The target is heme oxygenase from Burkholderiales.

Target sequence: MTLDVLTALRAATAQRHAELDTRTPLAAPEPDLRAYRNHLQLLEAWLAPIHAWLLAAPLPHLQRRDYLSLIQSDLAHPALQGVAAAPALADAEPWPQQESEAYRWGVAYVIEGSQLGGAVLYKHLRERLAPHPLEYLRGGGNPGPRWQQFLTALRGAVVTAPQIEDACRGARQAFDSLIALLNSSSEETAGRP

Starting nanobody, numbered sequentially along its chain: QVQLQESGGGLVQAGDSLRLSCTTSGSTSNIANIGWFRQAPGEEREFGASIIKSGMTFYADSVKGRFTISRDNAKNTVYLQMNSLKAEDTAVYYCAAAKYAFTEAPDYFDYWGQGTQVTVSS

Predicted complex (target, then binder):
């Protein structure tokens, strides 16, 4: 079997990815602006601790993009003024400081890979959700070149079997963090009088 | 493993309609996205349309408004209704399945049918 970190990451996260594809707010059949607001609130709570954690030990050769600022800007957009207010979600659990660089690459894989799905959603939702600009989903436009640059850096940094195992642990944890937020959000909604 | 079987291709006139079917079988629990790609001679496979578990549908700009993808879960079948066919729709149409809901990239589709020819004469 050829060691390739991308093949390993896809295998390690396939079930978690499948679960999220049905459970995130934009997975609904006909998402509206309320679904987009809910989706952004989920991602904000998820990314806030990851963003701070990755800033504390930046990955070499990874061009950073501030997804959290894009989410926050979209949440503040006037097109959402007609959407009923909802309480902010509590942030996800903090991330462990004593993890390898490869583990951090695995977490970054989940963040950067989600941008490919966001671009697909942007293309198909931009008319439905107009006039909201959907800047988080749009990202920087065409995600392909950035994704290829990310894969090149990932494959250069995560090469050995122990490194690949660490990256898979990080990627699973990134998905598990998001799933935990979904579980907590569902329990709060079900418990409300 | 997942098996995909296309049917419904053929020769039609410009302006006509045609419905393609894709029947899925095997270990389908991890399949999140089933769709159609097409490949004209000498060209790369091009995304056409797909439907995900939630029912959300996705269309390439070139077919939006003319093609409709739908699903019958009882028959394990995905349909592509193709209306107002044009000569440029001539291609081999492939059914494909992916484990990720939000992708149009062929590299992310793990399972492929054998293809069915659609020819639109003017």
């Amino acid at each position: 079997m050829t060691l390739d970190v991308l093949t390993a990451l896809r295998a390690a996260t396939a079930q978690r990815h499948a679960e999220l594809d049905t459970r995130t707010p934009l997975a609904a059949p006909e998402p509206d602006l309320r679904a987009y607001r809910n989706h952004l609130q989920l991602l904000e709570a998820w990314l806030a601790p990851i963003h701070a954690w990755l800033l504390a030990a930046p990955l070499p050769h990874l061009q950073r993009r501030d997804y959290l600022s894009l989410i926050q800007s979209d949440l503040a957009h006037p097109a959402l003024q007609g959407v009923a207010a909802a309480p902010a979600l509590a942030d996800a659990e903090p991330w462990p400081q004593q993890e390898s660089e490869a583990y951090r690459w695995g977490v970054a894989y989940v963040i950067e890979g989600s941008q490919l799905g966001g671009a697909v959603l942007y293309k198909h939702l931009r008319e439905r959700l107009a006039p909201h600009p959907l800047e988080y989903l749009r990202g920087g436009g065409n995600p392909g070149p950035r994704w290829q640059q990310f894969l090149t850096a990932l494959r250069g940094a995560v090469v050995t079997a122990p490194q690949i195992e660490d990256a898979c642990r990080g990627a699973r944890q990134a998905f598990d963090s998001l799933i935990a937020l979904l579980n907590s959000s569902s329990e709060e909604t079900a418990g409300r009088p | 493993q997942v098996q995909l079987q296309e049917s419904g291709g053929g020769l039609v006139q410009a302006g006509d309609s045609l419905r393609l079917s894709c029947t899925t079988s095997g270990s389908t629990s991890n399949i999140a996205n089933i769709g159609w790609f097409r490949q004209a001679p000498g060209e790369e496979r091009e995304f056409g349309a797909s439907i995900i578990k939630s029912g959300m549908t996705f269309y390439a700009d070139s077919v939006k408004g003319r093609f409709t993808i739908s699903r019958d879960n009882a028959k394990n079948t995905v349909y592509l209704q193709m209306n107002s066919l044009k000569a440029e729709d001539t291609a081999v149409y492939y059914c494909a399945a992916a484990k990720y809901a939000f992708t149009e990239a062929p590299d992310y589709f793990d399972y492929w049918g054998q293809g069915t020819q659609v020819t639109v004469s003017s």

All structures and binding outcomes here are predictions drawn from modelled interfaces, not measurements.

## Design 1

What happens to predicted binding when the nanobody carries Y100T/T103I?

Result: It probably deteriorates sharply. In the starting design, CDR3 residue Y100 rests against the target's H17, while T103 only grazes target V120. The variant cannot be placed reliably, so its contacts are unknown. Threonine may be too short to replace the ring, though T103I could also contribute. The starting design remains the current lead.

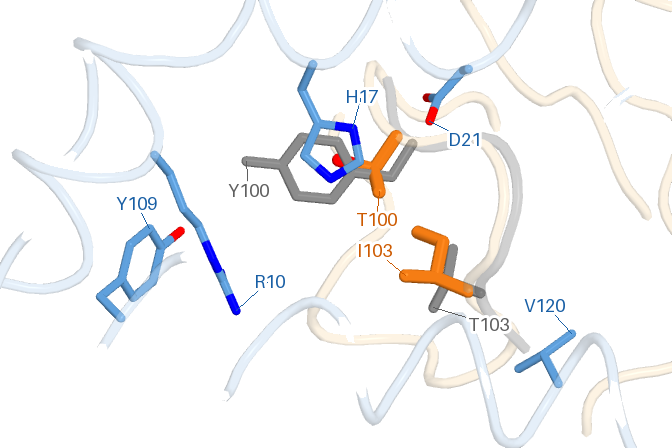
Y100T/T103I near target R10, H17, D21 and V120, with old side chains gray, new ones orange and target residues blue. Throughout, dashed lines are the polar contacts of just the one model drawn; only those that persist from model to model count as bonds in the text.

## Design 2

Compared with the current lead, does F102D/T103I improve binding?

Result: No, predicted binding declines steeply. The binder's F102 lies against target D21, A27, G117 and L121. Aspartate would bring a negative charge into this largely nonpolar patch, next to an acidic residue. That is a plausible cause, but no dependable pose emerges and T103I is again present. Neither mutation is kept.

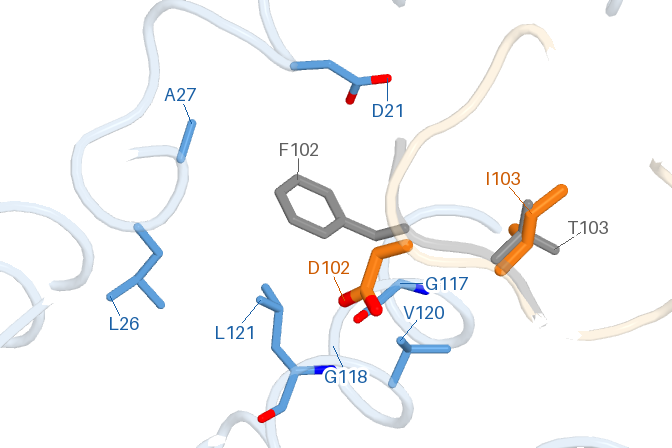
F102D/T103I laid onto the earlier design's pose, near target D21, A27, G117 and L121.

## Design 3

Does binding get worse or better with F58S/E104K?

Result: Much worse, most likely. In the lead, F58 of CDR2 covers target V120 and H124, while E104 of CDR3 touches V120 and forms a salt bridge with target K123. The variant finds no convincing placement. Serine removes the ring and lysine would face a like charge, so either could be responsible.

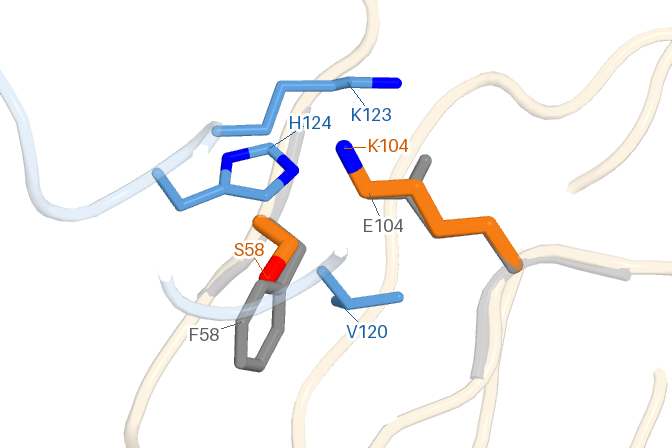
F58S/E104K laid onto the earlier design's pose, beside target V120, K123 and H124.

## Design 4

Could M56K/A101R weaken the interaction with the target?

Result: Yes, it likely does. In CDR2, M56 touches target P31, whereas K56 lies against H124. In CDR3, R101 keeps alanine's backbone hydrogen bond to target D21 and adds a salt bridge and another hydrogen bond there.

However, the pose shifts. The binder's D107 gains contacts with target L6, R10 and W147, but framework K64 loses its salt bridge to target E127, and F102 leaves D21. The attractive new bonds apparently do not repay the rearrangement, and the lead stands.

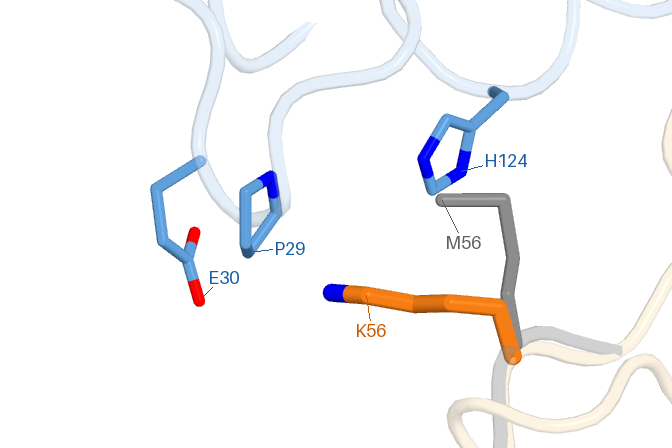
M56K near target P29, E30 and H124, with the old binder laid onto the new pose.

## Design 5

Is binding diminished in the N30S/S54T variant?

Result: No, it is predicted to be enhanced. In CDR2, T54 preserves serine's hydrogen bond to the backbone of target A27 and also nestles against T22 and A27, although F102 loses touch with D21. Threonine's extra methyl group plausibly fills space while its hydroxyl keeps the bond. CDR1 position 30 has no lasting contact either way, but its contribution is not isolated. N30S/S54T becomes the current lead.

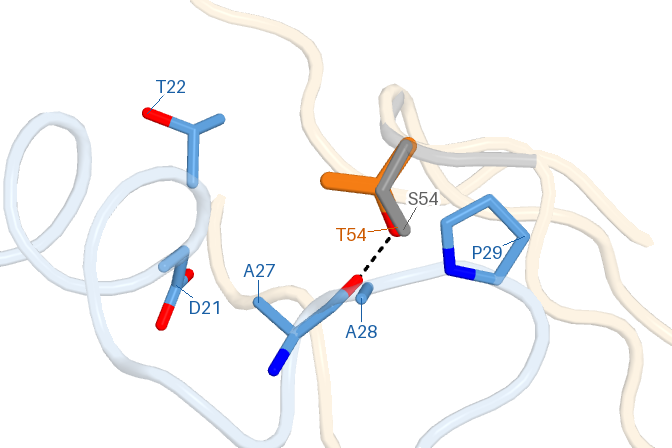
S54T beside target D21, T22, A27, A28 and P29.

## Design 6

Would F58W/A101T be preferred over the current lead for engaging the target?

Result: No, the lead is expected to bind better. W58 keeps contact with target V120 but loses H124. T101 adds a hydrogen bond to target D21, and F102 reaches V120. Meanwhile, the binder's K53 leaves target T22, and T54 loses both its hydrogen bond and its packing with A27. The bulkier side chains may unseat CDR2.

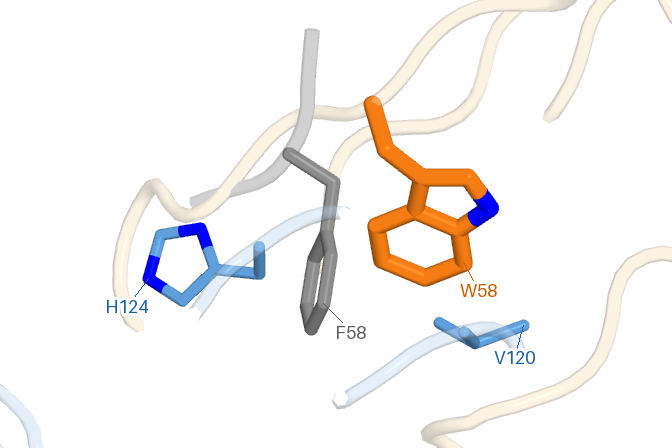
F58W beside target V120 and H124.

## Design 7

What happens to binding when the nanobody carries T54D/F58I?

Result: It probably deteriorates. D54 gives up threonine's hold on target T22 and A27, perhaps because a carboxylate cannot donate the same hydrogen bond. I58 still meets target V120 and H124 and adds K123.

Elsewhere, the binder's K53, M56 and F102 lose T22, P31 and A27, respectively, and F102 gains V120. Binder D61 pairs with target R126, but K64 comes close to that same positive charge. The lead is unchanged.

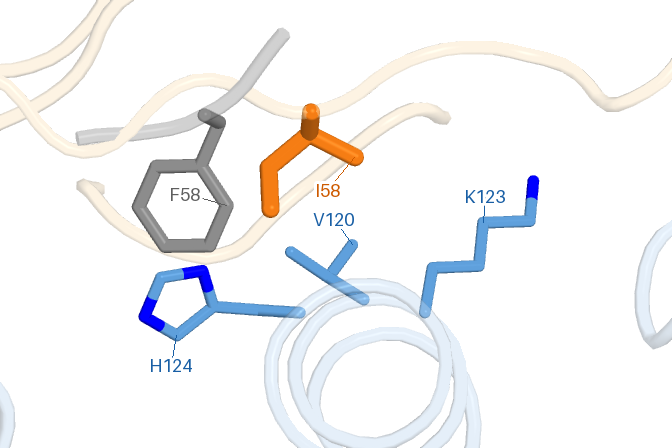
F58I beside target V120, K123 and H124.

## Design 8

Compared with the current lead, does Y100V/E104Y improve binding?

Result: No, computed binding falls a long way. In this lead, Y100 contacts target H17 and hydrogen-bonds to R10, while E104 touches V120 and pairs with K123. The variant yields no trustworthy complex. Valine lacks tyrosine's reach, and Y104 lacks the charge for a salt bridge, so both mutations are suspects.

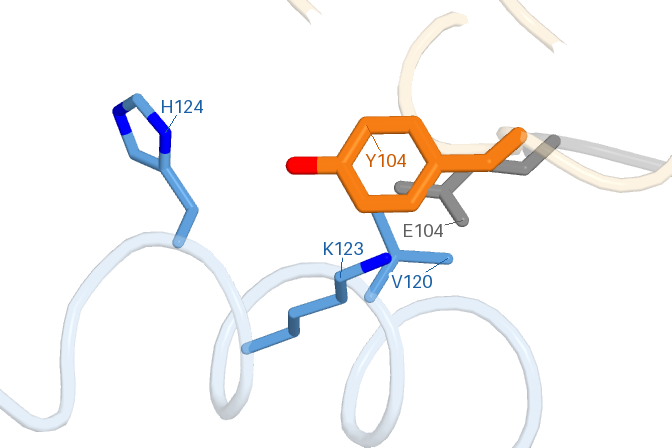
E104Y beside target V120, K123 and H124.

## Design 9

Does binding get worse or better with A101L/A105S?

Result: Worse, most likely. L101 meets target D21 as alanine does, backbone hydrogen bond included, and CDR3 position 105 stays off the interface. Binder D107 gains a backbone hydrogen bond to target R10, but K53 slips from T22 and T54 packs less against A27. As in design 6, extra bulk at 101 may disturb CDR2. Both mutations are dropped.

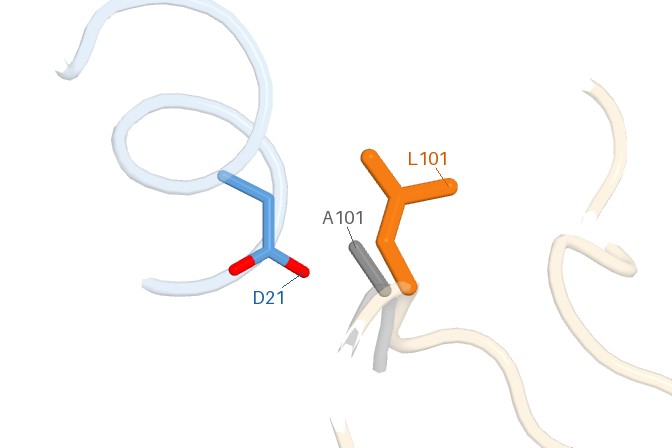
A101L beside target D21.

## Design 10

Could F102L/D110Q weaken the interaction with the target?

Result: Yes, weakening is predicted. L102 retains target G117 and L121 but no longer reaches A27. Also in CDR3, Q110 loses the salt bridge that D110 makes with target R10. Either the smaller hydrophobic side chain or the missing charge could explain the decline, and the lead stays.

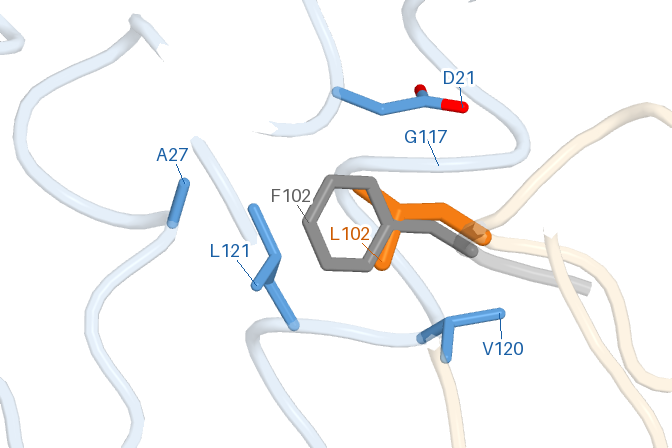
F102L among target D21, A27, G117, V120 and L121.

## Design 11

Is binding diminished in the A32Q/D107E variant?

Result: No, modelled binding is enhanced. In CDR1, A32 only brushes target D21, whereas the longer Q32 settles against A18 on the same helix. CDR3 position 107 has no persistent contact as either acid. The added reach at 32 is the visible explanation, though the mutations are not tested apart. Both pass into the new lead.

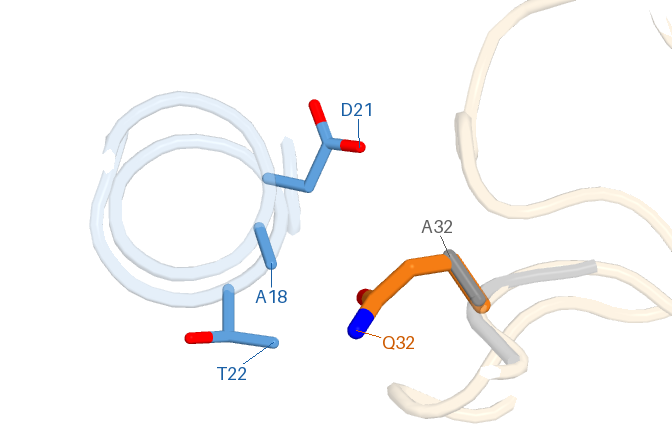
A32Q near target A18, D21 and T22.

## Design 12

Would T54I/F102I be preferred over the current lead?

Result: No, the lead is predicted to bind far better. The variant has no reliable pose. Isoleucine at 54 lacks the hydroxyl to bond with the backbone of target A27, and at 102 it replaces the flat ring spanning target A27, G117 and L121. Staying hydrophobic is apparently not enough at one or both positions.

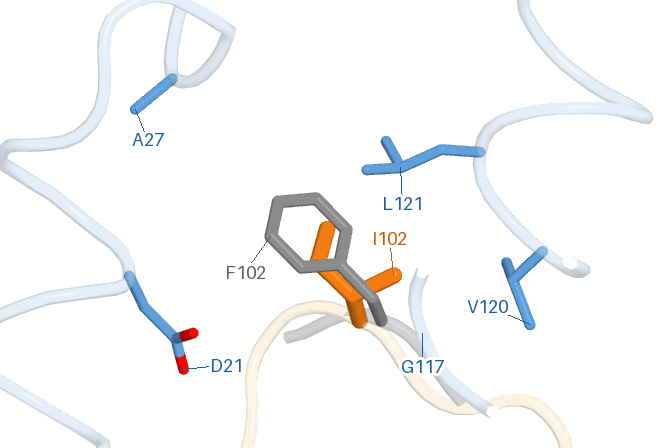
F102I among target D21, A27, G117, V120 and L121.

## Design 13

What happens to binding when the nanobody carries M56L/E104D?

Result: It probably improves greatly. In the lead, M56 touches target A27, P31 and H124. L56 trades H124 for P29, concentrating on the proline-rich loop. D104 gives up target V120, keeps the K123 salt bridge and adds a hydrogen bond to H124.

The binder's F102 also gains target T24, while F58 leaves V120, and T57 and Y108 lose hydrogen bonds to H124 and W147, respectively. Branched leucine and the shorter acid may fit more snugly, but the credit cannot be divided. This is the new lead.

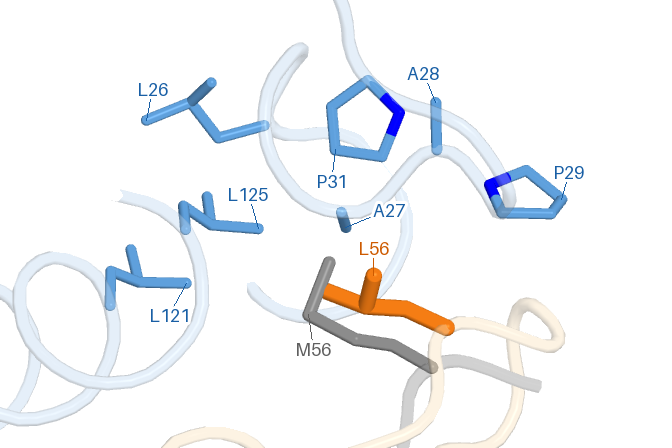
M56L near target A27, P29, P31, L121 and L125.

## Design 14

Compared with the current lead, does I52P/L56Y improve binding?

Result: No, predicted binding declines severely. In CDR2, P52 loses isoleucine's contact with target A27. Y56 keeps target P29 and reaches L125 but abandons A27 and P31. Binder K53 and F102 lose T22 and T24, respectively, and new contacts from F58, Y100 and F102 evidently do not compensate. Proline may distort CDR2, or tyrosine may be too large. Neither is kept.

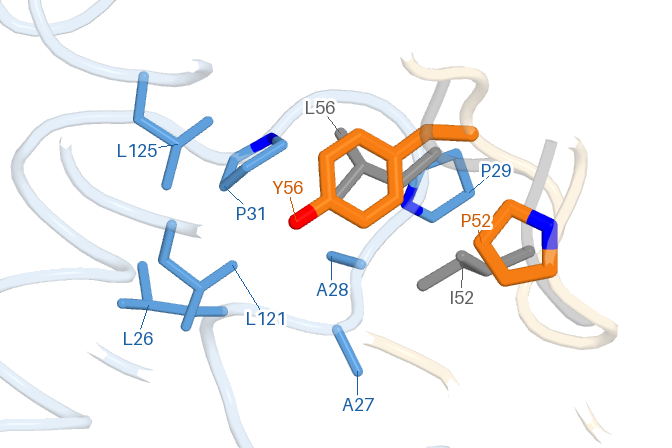
I52P/L56Y near target A27, P29, P31 and L125.

## Design 15

Does binding get worse or better with T54V/Y100G?

Result: Far worse, most likely. Valine matches threonine's shape but has no hydroxyl for the backbone of target A27. Glycine removes the ring that rests on target H17 and may make CDR3 more flexible. With no credible complex to inspect, these explanations cannot be separated.

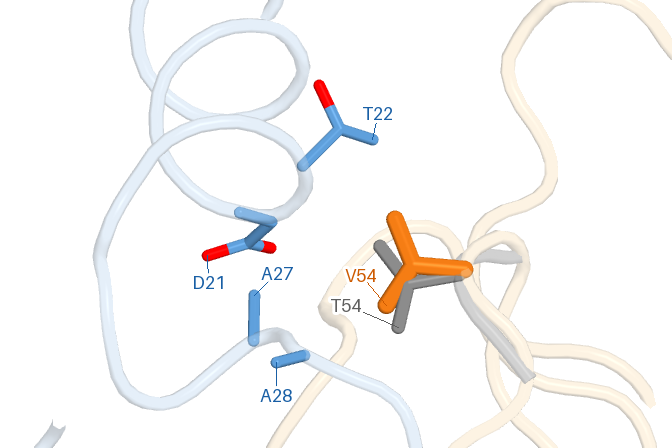
T54V beside target D21, T22, A27 and A28.

## Design 16

Could F58I/A101Y weaken the interaction with the target?

Result: Yes, it likely weakens it greatly. In the lead, F58 leans on target H124 and A101 sits against D21. The variant cannot be positioned with confidence. Since F58I still allows a pose in design 7, crowding by Y101 is a reasonable suspicion, although the rest of the binder differs too.

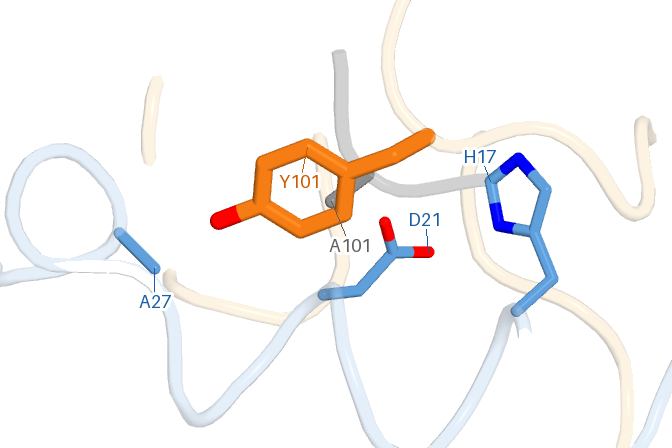
A101Y near target H17, D21 and A27.

## Design 17

Is binding diminished in the F58Y/Y100F variant?

Result: Yes, it is predicted to be diminished. Y58 keeps target H124 and adds V120, while F100 still meets target H17. The contacts do not explain the decline. Adding a hydroxyl at 58, removing one at 100, or both may carry a cost, and the lead is retained.

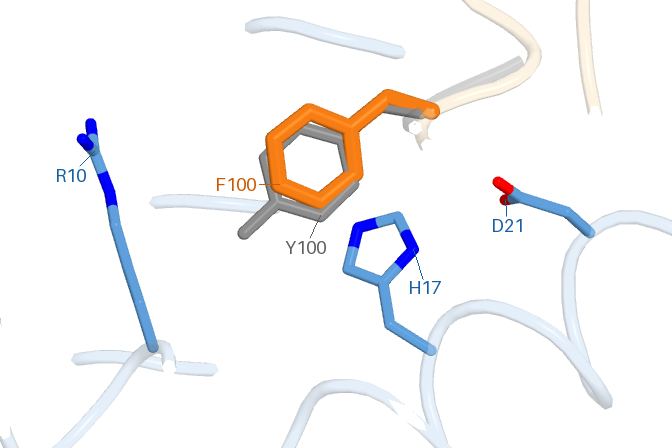
Y100F near target R10, H17 and D21.

## What this target wants

Design 13 is the best overall, carrying N30S/A32Q/S54T/M56L/E104D/D107E. Its modelled interface is confident, and it is predicted to bind far better than the starting nanobody.

Final sequence: QVQLQESGGGLVQAGDSLRLSCTTSGSTSSIQNIGWFRQAPGEEREFGASIIKTGLTFYADSVKGRFTISRDNAKNTVYLQMNSLKAEDTAVYYCAAAKYAFTDAPEYFDYWGQGTQVTVSS

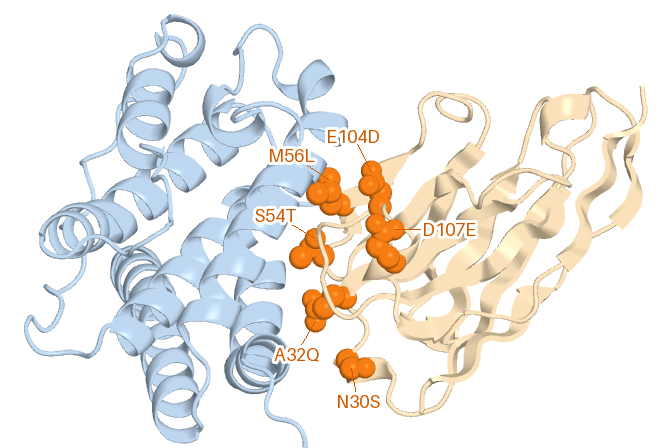
The whole final complex, with the target pale blue, the binder pale orange and side chains that differ from the start as orange spheres.

The predictions favor an interface carried by CDR2 and CDR3, although every mutation is tested in a pair, so single-position preferences are inferences. In CDR2, they favor threonine at 54, offering a hydroxyl to the backbone of target A27 and packing against T22. Medium-sized hydrophobic residues suit the neighboring positions, with I52 against target A27 and L56 against A27, P29 and P31. K53 rests on target T22, and phenylalanine at 58 meets H124.

In CDR3, they favor tyrosine at 100 against target H17, a small alanine at 101 with its backbone bonded to D21, and phenylalanine at 102 across T24, A27, G117 and L121. Position 104 suits an acid, with aspartate engaging target K123 and H124. Further support comes from Q32 against target A18 and framework K64 paired with E127.

The predictions argue against losing the hydroxyl at 54, enlarging 101, replacing the aromatic residues at 58, 100 or 102, or removing the negative charge at 104. Proline at 52 and lysine or tyrosine at 56 also appear only in designs with poorer predicted binding. The favored changes are modest adjustments of length and shape that keep the hydrogen bonds to target A27 and D21 and the salt bridges to K123 and E127.